# Changing a nanobody residue by residue against a Spo0A homolog

The surface this nanobody covers on Stage 0 sporulation protein A homolog is a mix of helices and loops, where leucine, isoleucine and phenylalanine lie among charged side chains. All structures and binding effects here are computed rather than measured, so experiments could tell a different story.

The target sequence: MARIMVAEDEKQMQDIIVEYMRRGGHSCVTAEDGIEALALLKEDCADLLILDVMMPHLDGFTVCRLVRERSGIPIILLTARAAEEDKLKGYEFGADDYMTKPFSPRVLLAKVNALLRRTSARELEAEALSAGKITLMPSARKVYVDGQEAALTHMEYELLFFFLSHPGMVFTREQLLDRIWGYDFAGNSRTVDTHVKTLRQKLGSEGQWIVTLIRSGYKFEVRL

The starting nanobody: QVQLQESGGGLVQPGGSLRLSCAASGRTLDDYIVSWFRQAPGKEREFVATAIFRYDLTFYADSVQGRFTVSRDNAKNTVYLQMNSLKPEDTAVYYCAIEPLGSPYGEDRYWGQGTQVTVSS

Predicted starting complex, target first:
């Protein structure tokens, strides 16, 4: 059960998405353009954002970037653009996943559930994880680097949480896709590379502990 | 082509206040998304506040919510950041930035040169 914001200017599409989210056991908040979405999100009213790229007044990429400046909630972009570079650019703006139009609402609900699948009760009881100058607090879903809060996307948080939970272990890009995005994920291993890049940038000097192993994948290892 | 100049920084004691100014040349502020960022030595640049004046929308980082306020003076084409209840953690170079409102995939963000704010006893 979660609260889903649906930012979509086409009413028929919005209604279909809302219907399927409600069938999936979620409640919904709706916005008809990017400005309304931002205004509603000031109130911290959503656990996940479904965000159409092509909206009046403010496009979905800009909304995504602005939301990411202060929130790590999962964001799924809805786009007519299927090219890989457009999808990768969306991830660099902070999106966690994509759906290309036309899309199945059932598949969209499955993506919503996958992104929300992290068990909140387990995280509320989990102890803080620390490595180097990084502290991850699962109960608040917050990350600090040298005492300063890092604004991570949902997927960057999950990636970091996974690495901190498996120090020194090597994971292939395909293993990271399966463990973090789920084996149903339609993207490719370059999605992992994009998220590692943005996560490293947000960790500053601590990003060096995410080690690239050529042709093998990634590991997390603090070397003092 | 837009040029930004921040001013108003300085040294202040904890609990004090400063008002930063960001003077823009060129077009009206209603055509832009205006943001404030800051960067402490050895740290990554972080978000402080964003304003979309055309729609009367402002957003603040959690760390400054309730203490900082963004405003403007249209006659001077100037954005202000009022900083109250300042803490040592607010010490940083503060940058203003603007980008066009409503441009599809638009991300041409223009940055000022920054102004130093130091909060120490």
């Amino acid at each position: 059960m979660a609260r889903i914001m649906v930012a979509e200017d086409e009413k028929q599409m919005q209604d279909i998405i809302v219907e399927y989210m409600r069938r999936g056991g979620h409640s919904c908040v709706t916005a008809e353009d990017g400005i309304e979405a931002l205004a509603l999100l000031k109130e911290d009213c959503a656990d996940l954002l479904i965000l159409d790229v092509m909206m009046p007044h403010l496009d979905g990429f800009t909304v995504c970037r602005l939301v990411r400046e202060r929130s790590g909630i999962p964001i799924i972009l809805l786009t007519a653009r299927a090219a890989e570079e457009d999808k990768l650019k969306g991830y660099e703006f902070g999106a966690d996943d994509y759906m290309t139009k036309p899309f199945s609402p059932r598949v969209l609900l499955a993506k919503v559930n996958a992104l929300l699948r992290r068990t909140s009760a387990r995280e509320l009881e989990a102890e803080a994880l620390s490595a180097g100058k990084i502290t991850l607090m699962p109960s608040a879903r917050k990350v600090y680097v040298d005492g300063q809060e890092a604004a991570l996307t949902h997927m960057e948080y999950e990636l970091l949480f996974f690495f901190l939970s498996h120090p020194g272990m090597v994971f292939t890009r395909e293993q990271l896709l399966d463990r973090i995005w789920g084996y149903d994920f339609a993207g490719n291993s370059r999605t992992v590379d994009t998220h590692v890049k943005t996560l490293r940038q947000k960790l500053g000097s601590e990003g060096q502990w995410i080690v690239t192993l050529i042709r093998s994948g990634y590991k997390f290892e603090v070397r003092l | 082509q837009v040029q930004l100049q921040e001013s108003g920084g300085g040294l202040v004691q904890p609990g004090g206040s400063l008002r930063l100014s960001c003077a823009a040349s060129g077009r009206t502020l209603d055509d832009y998304i205006v943001s404030w960022f800051r960067q402490a030595p050895g740290k990554e640049r972080e978000f402080v506040a964003t304003a979309i004046f055309r729609y009367d929308l402002t957003f603040y980082a959690d760390s400054v919510q309730g203490r900082f306020t963004v405003s403007r003076d249209n006659a001077k084409n100037t954005v202000y950041l009022q900083m109250n209840s300042l803490k040592p953690e607010d010490t940083a170079v503060y940058y203003c930035a603007i980008e066009p409102l409503g441009s599809p995939y638009g991300e041409d963000r223009y940055w000022g040169q920054g102004t130093q704010v130091t909060v120490s006893s």

Numbering runs sequentially along each chain, without an antibody scheme. Of the nanobody's three binding loops, CDR1 touches target Leu66, CDR2 covers the target helix bearing Ile35, Leu38, Ala39 and Lys42, and CDR3 reaches target Asp59, Phe61 and Arg65. Each candidate is built on the current lead, initially the starting design.

## Phe59Gly

Phe59, in the binder's CDR2, rests against target Leu38, Lys42 and Arg70. Swapped into the current lead, Phe59Gly is predicted to impair binding severely, and it is dropped.

No reliable bound structure emerges. Glycine removes the whole ring and loosens the backbone, so the likely cost is lost packing against the leucine and the hydrocarbon stems of the two basic residues.

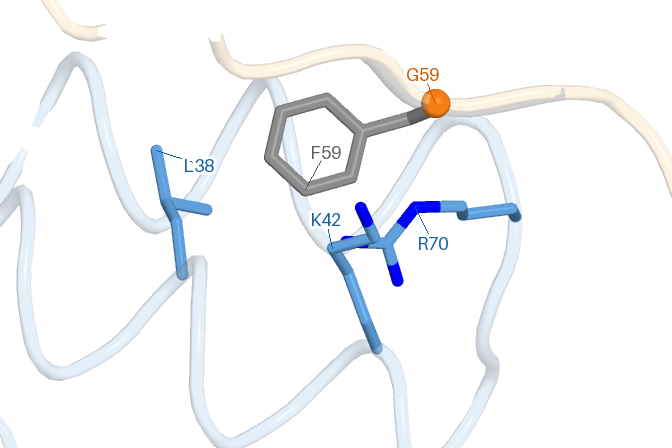
Phe59Gly laid onto the lead's pose near target Leu38, Lys42 and Arg70, with the old side chain gray, the new residue orange and target residues blue. These views use one predicted model apiece and draw its polar contacts as dashes; the text counts only contacts that most of the models share.

## Thr58Leu + Phe59Asp + Arg109Gln

This candidate replaces the same ring, along with CDR2's Thr58, whose backbone hydrogen-bonds to target Lys42, and CDR3's Arg109, which forms a salt bridge with target Glu69 near target Arg65. Predicted binding after these changes is far weaker, so the lead stands.

The nanobody cannot be placed with confidence. Losing the ring may be explanation enough, though the other changes could contribute.

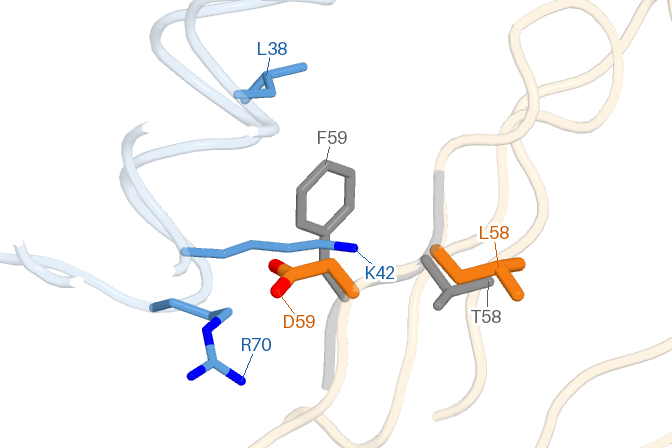
Phe59Asp and Thr58Leu beside target Leu38, Lys42 and Arg70.

## Leu57Ile

Leu57 in CDR2 lies against target Ile35 and Ala39. Set against the current lead, the Leu57Ile variant binds more weakly in the prediction and is not kept.

Isoleucine touches the same two residues, and binder Asp62 even gains a salt bridge to target Arg70, so the contacts do not explain the loss. Branching closer to the backbone may fit this helix less comfortably.

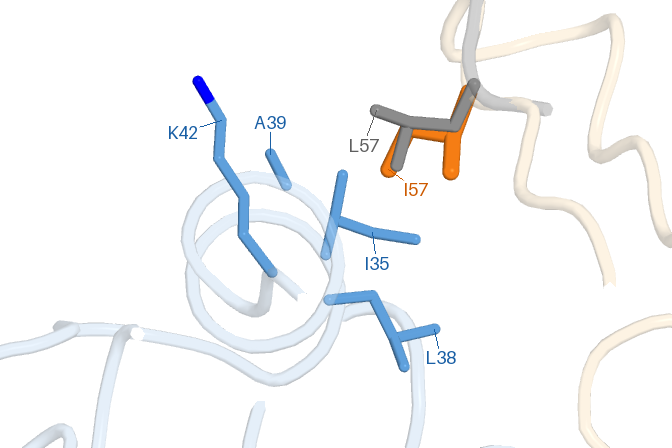
Leu57Ile with target Ile35, Leu38, Ala39 and Lys42.

## Leu57Gln + Leu101Tyr + Pro104Gln

Binder Leu57 now changes alongside two CDR3 residues: Leu101, which grazes target His57 and Leu58, and Pro104, which grazes target Asp59. This variant is expected to bind far less avidly than the current lead and is discarded.

There is no dependable complex to inspect. A polar amide may suit target Ile35 and Ala39 poorly, but the three effects cannot be separated.

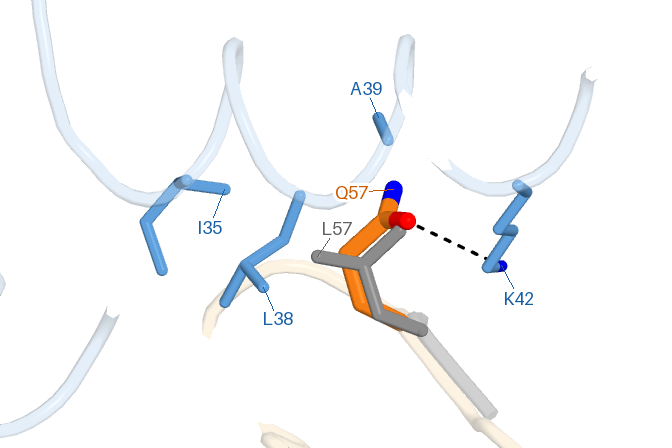
Leu57Gln with target Ile35, Leu38, Ala39 and Lys42.

## Ile33Thr + Thr58Ser + Pro104Leu

Ile33 in CDR1 leans on target Leu66, binder Thr58 offers its backbone to target Lys42, and binder Pro104 brushes target Asp59. Together, the three changes sharply impair modelled binding, and none is kept.

The bound position is uncertain. Threonine may weaken the hydrophobic contact with target Leu66, although either companion could share the blame.

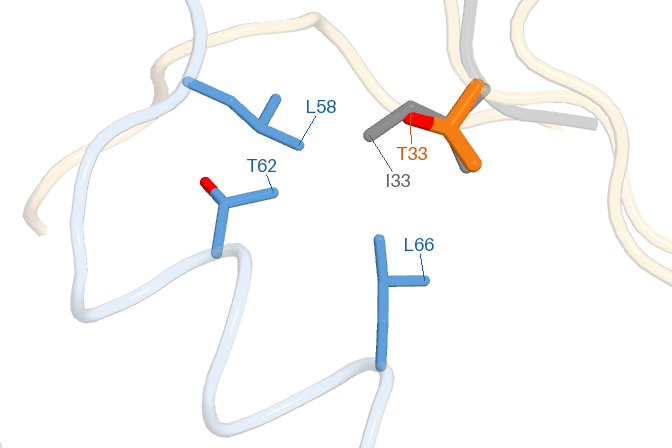
Ile33Thr near target Leu58, Thr62 and Leu66.

## Leu57Asn + Glu99Asp + Ser103Tyr

Besides binder Leu57, on target Ile35 and Ala39, this candidate alters two CDR3 residues. Glu99 forms a salt bridge with target Arg65, and Ser103 just reaches target Asp59. Computed binding afterward is much weaker, leaving the lead in place.

No convincing pose is found. A short polar side chain at binder position 57 is a plausible culprit, since even isoleucine falls short there, but it is not tested alone.

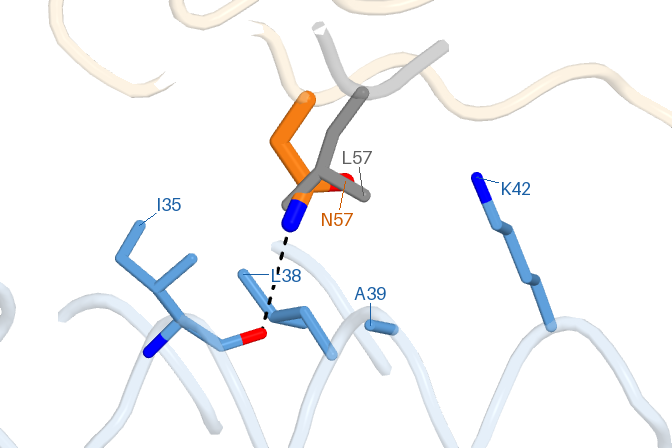
Leu57Asn with target Ile35, Leu38, Ala39 and Lys42.

## Ile33Tyr

Here only binder Ile33, the CDR1 contact with target Leu66, changes. Compared with the current lead, the tyrosine variant is predicted to bind far more weakly and is set aside.

Without a trustworthy structure, the reason is an inference: a large ring with a polar tip may not fit the space that isoleucine occupies.

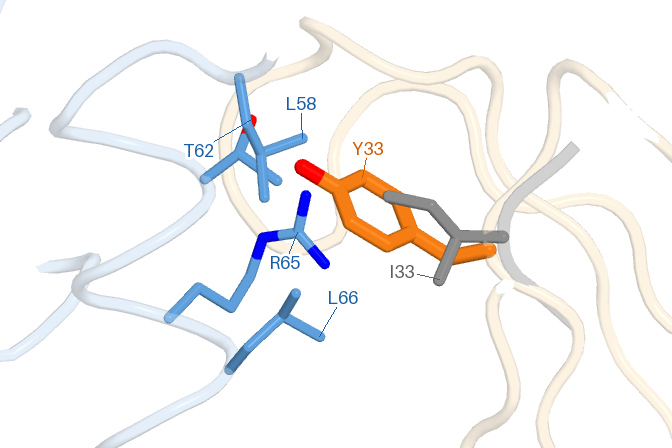
Ile33Tyr laid onto the lead's pose near target Leu58, Thr62, Arg65 and Leu66.

## Glu107Val

Glu107 in CDR3 has no lasting contact with the target. The Glu107Val variant is expected to bind about as well as the current lead, which is retained.

Valine finds no steady partner either, and binder Tyr105 loses its hydrogen bond to target Arg81. Simply removing this negative charge seems to offer little.

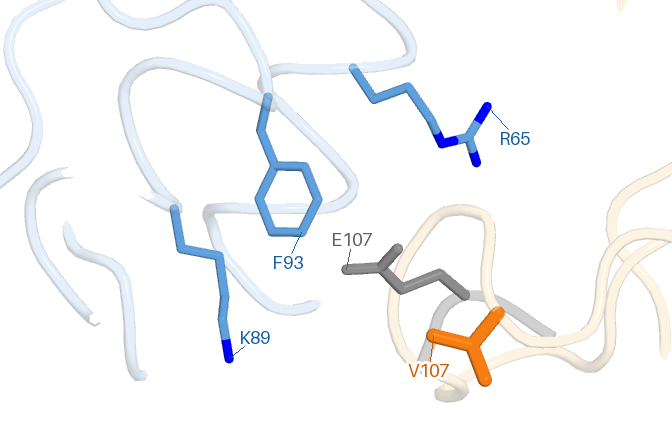
Glu107Val near target Arg65, Lys89 and Phe93.

## Thr50His + Glu107Arg

Thr50 in CDR2 hydrogen-bonds to target Glu69, while binder Glu107 remains unengaged. Swapped in together, Thr50His + Glu107Arg boosts predicted binding, and this candidate becomes the current lead.

Binder His50 presses against target Leu66 and Glu69, and binder Arg107 lies along target Arg65 and Phe93. Binder Ile52 also meets target Ile35, while binder Ile33 loses its packing on target Leu66 and binder Arg109 its salt bridge. The larger side chains may fill enough space to outweigh those losses and the repulsion between arginines, but neither change can be credited alone.

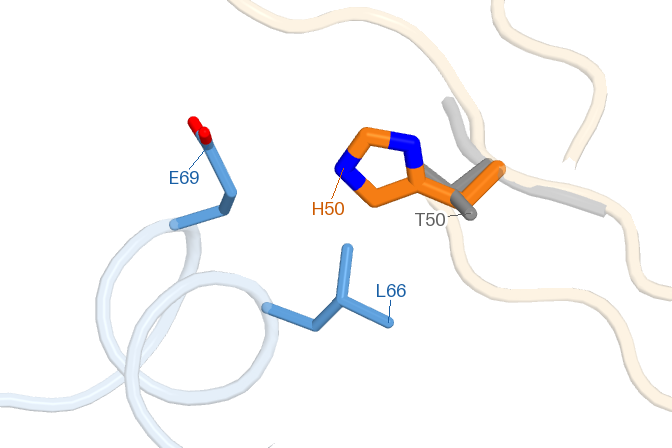
Thr50His beside target Leu66 and Glu69.

## Pro100Phe

Pro100 in CDR3 makes no consistent contact with the target. Predicted binding after Pro100Phe is about the same, so the lead is unchanged.

The new ring has no steady contact either. Hydrophobic bulk presumably adds little without a surface to settle on.

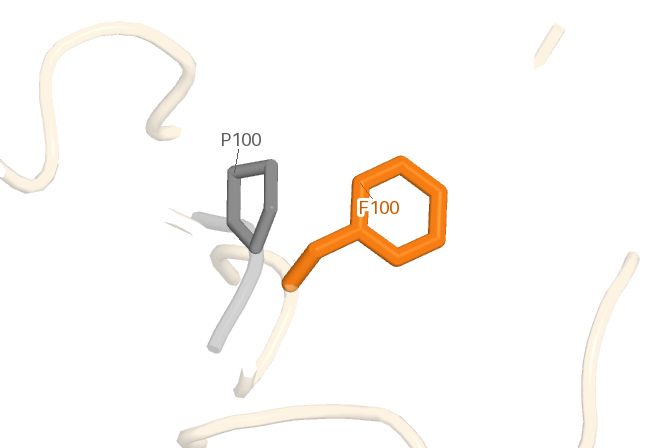
Pro100Phe, with no target residue close enough to draw.

## Tyr55Gly + Leu57Phe + Glu99Trp

In the current lead, CDR2's Tyr55 touches target Ile35 and His57, hydrogen-bonding to the latter. Binder Leu57 sits on target Leu38 and Ala39, and binder Glu99 pairs with target Arg65. Against that lead, the variant is modelled to bind far more weakly and is dropped.

No clear binding arrangement results. Removing a ring, enlarging a sensitive position and giving up a salt bridge could each hurt.

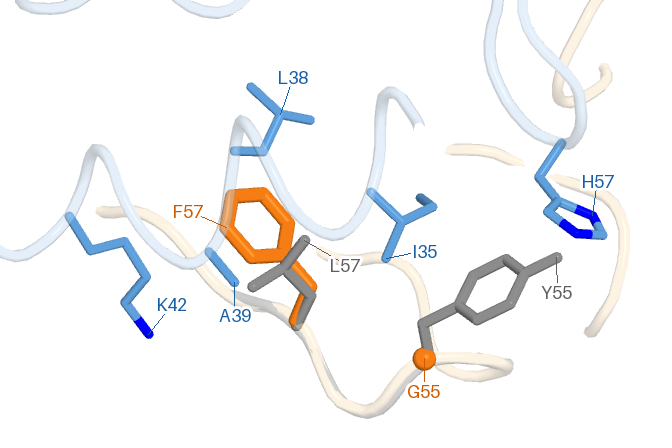
Leu57Phe and Tyr55Gly laid onto the lead's pose near target Ile35, Leu38, Ala39, Lys42 and His57.

## Ile33Val + Leu101Gln + Tyr105Pro

Binder Ile33 now only skims target Leu58, Thr62 and Leu66, and binder Leu101 skims target His57 and Leu58. CDR3's Tyr105 rests on target Phe61 and Phe93. The variant is expected to bind about as avidly as the current lead and is not adopted.

Binder Val33 meets target Leu66, binder Gln101 meets target Leu58, and binder Pro105 meets target Asp59 and Phe61. Elsewhere, target Glu69 trades its packing with binder His50 for binder Phe37, and target Arg70 loses a hydrogen bond from binder Tyr60's backbone. Gains and losses may roughly cancel.

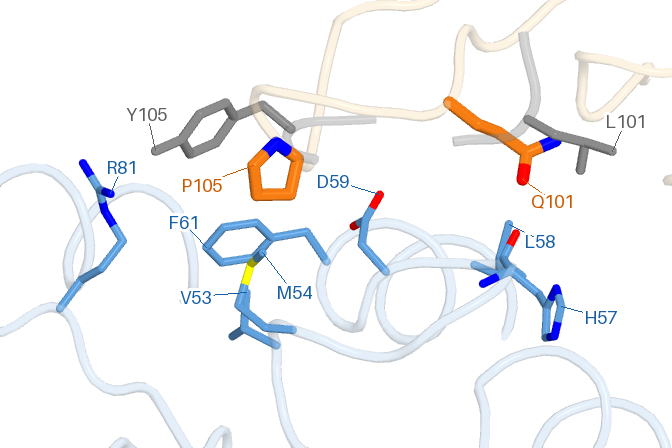
Tyr105Pro and Leu101Gln among target residues including His57, Leu58, Asp59 and Phe61.

## Glu99Asp + Pro100Phe + Pro104Val

All three positions lie in CDR3: Glu99 pairs with target Arg65, Pro100 has no steady partner, and Pro104 lightly touches target Asp59 and Phe61. Introduced together, the changes strengthen computed binding, and all three pass into the new lead.

Binder Asp99 keeps the salt bridge and adds contact with target Thr62. Binder Phe100 grazes target Leu58, and binder Val104 reaches target Met54. Binder Ile33 settles onto target Leu58 and Leu66, while contacts around target Glu69 and Arg70 shift as in the previous candidate.

Replacing two prolines and shortening the acid may let the loop sit more snugly. Pro100Phe alone makes little predicted difference, suggesting that at least one companion is needed. Glu99Asp also appears in an earlier discarded trio, a reminder that a poor combination does not condemn every member.

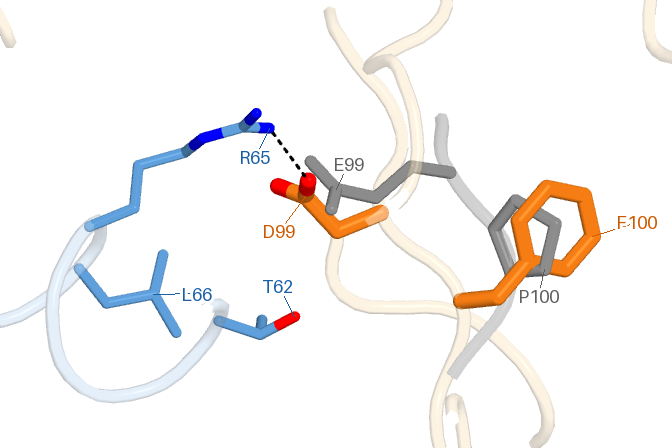
Glu99Asp and Pro100Phe with target Thr62, Arg65 and Leu66.

## Ser103Asn

Ser103 in CDR3 makes only glancing contact with target Asp59. Next to the current lead, the Ser103Asn variant is predicted to bind tighter, and the change is kept.

Binder Asn103 nestles against target Met54. The backbones of binder Val104 and Tyr105 gain hydrogen bonds to target Asp59, and that tyrosine also bonds to target Asp86. Asparagine may help mainly by holding the loop in a shape that lines up its neighbors.

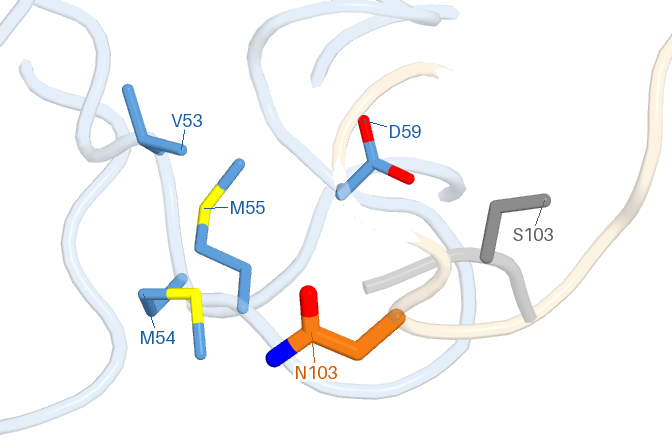
Ser103Asn beside target Val53, Met54, Met55 and Asp59.

## The resulting nanobody

The best design carries Thr50His + Glu99Asp + Pro100Phe + Ser103Asn + Pro104Val + Glu107Arg. It is predicted to bind far better than the start, with a confidently modelled interface.

Its sequence: QVQLQESGGGLVQPGGSLRLSCAASGRTLDDYIVSWFRQAPGKEREFVAHAIFRYDLTFYADSVQGRFTVSRDNAKNTVYLQMNSLKPEDTAVYYCAIDFLGNVYGRDRYWGQGTQVTVSS

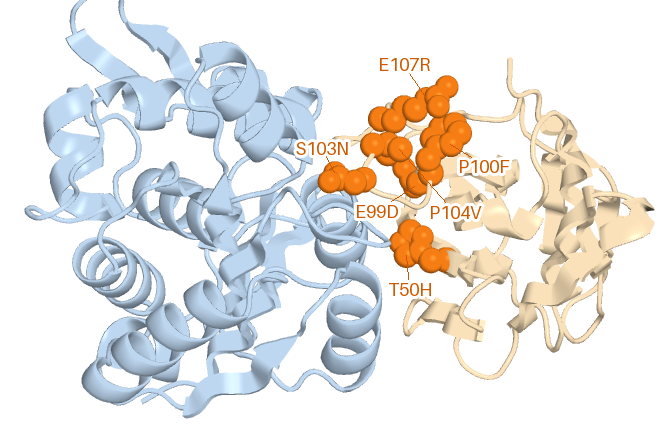
The whole final complex, with the target pale blue, the binder pale orange and side chains that differ from the start as orange spheres.

## What this target wants from a binder

The predictions favor keeping the binder's hydrophobic contacts with the target helices: an aromatic Phe59 against target Leu38, Lys42 and Arg70, Leu57 beside target Ala39, and a compact aliphatic residue at binder position 33 against target Leu66. The framework also contributes, with Phe47 on target Glu69 and Arg70 and Glu46 bonded to target Gln148, though neither is varied.

In CDR3, they favor an acid at position 99 facing target Arg65, asparagine at 103 against target Met54, and a backbone that hydrogen-bonds to target Asp59. Binder His50 and Arg107 are supported only as a pair, and Asp99, Phe100 and Val104 only as a group. Binder Tyr105 makes broad contacts, yet proline is tolerated there in one combination.

The predictions argue against stripping the ring from binder position 59, placing tyrosine at 33, or replacing Leu57, even with isoleucine. The room for predicted improvement lies mostly in CDR3, at positions that initially make little contact with the target.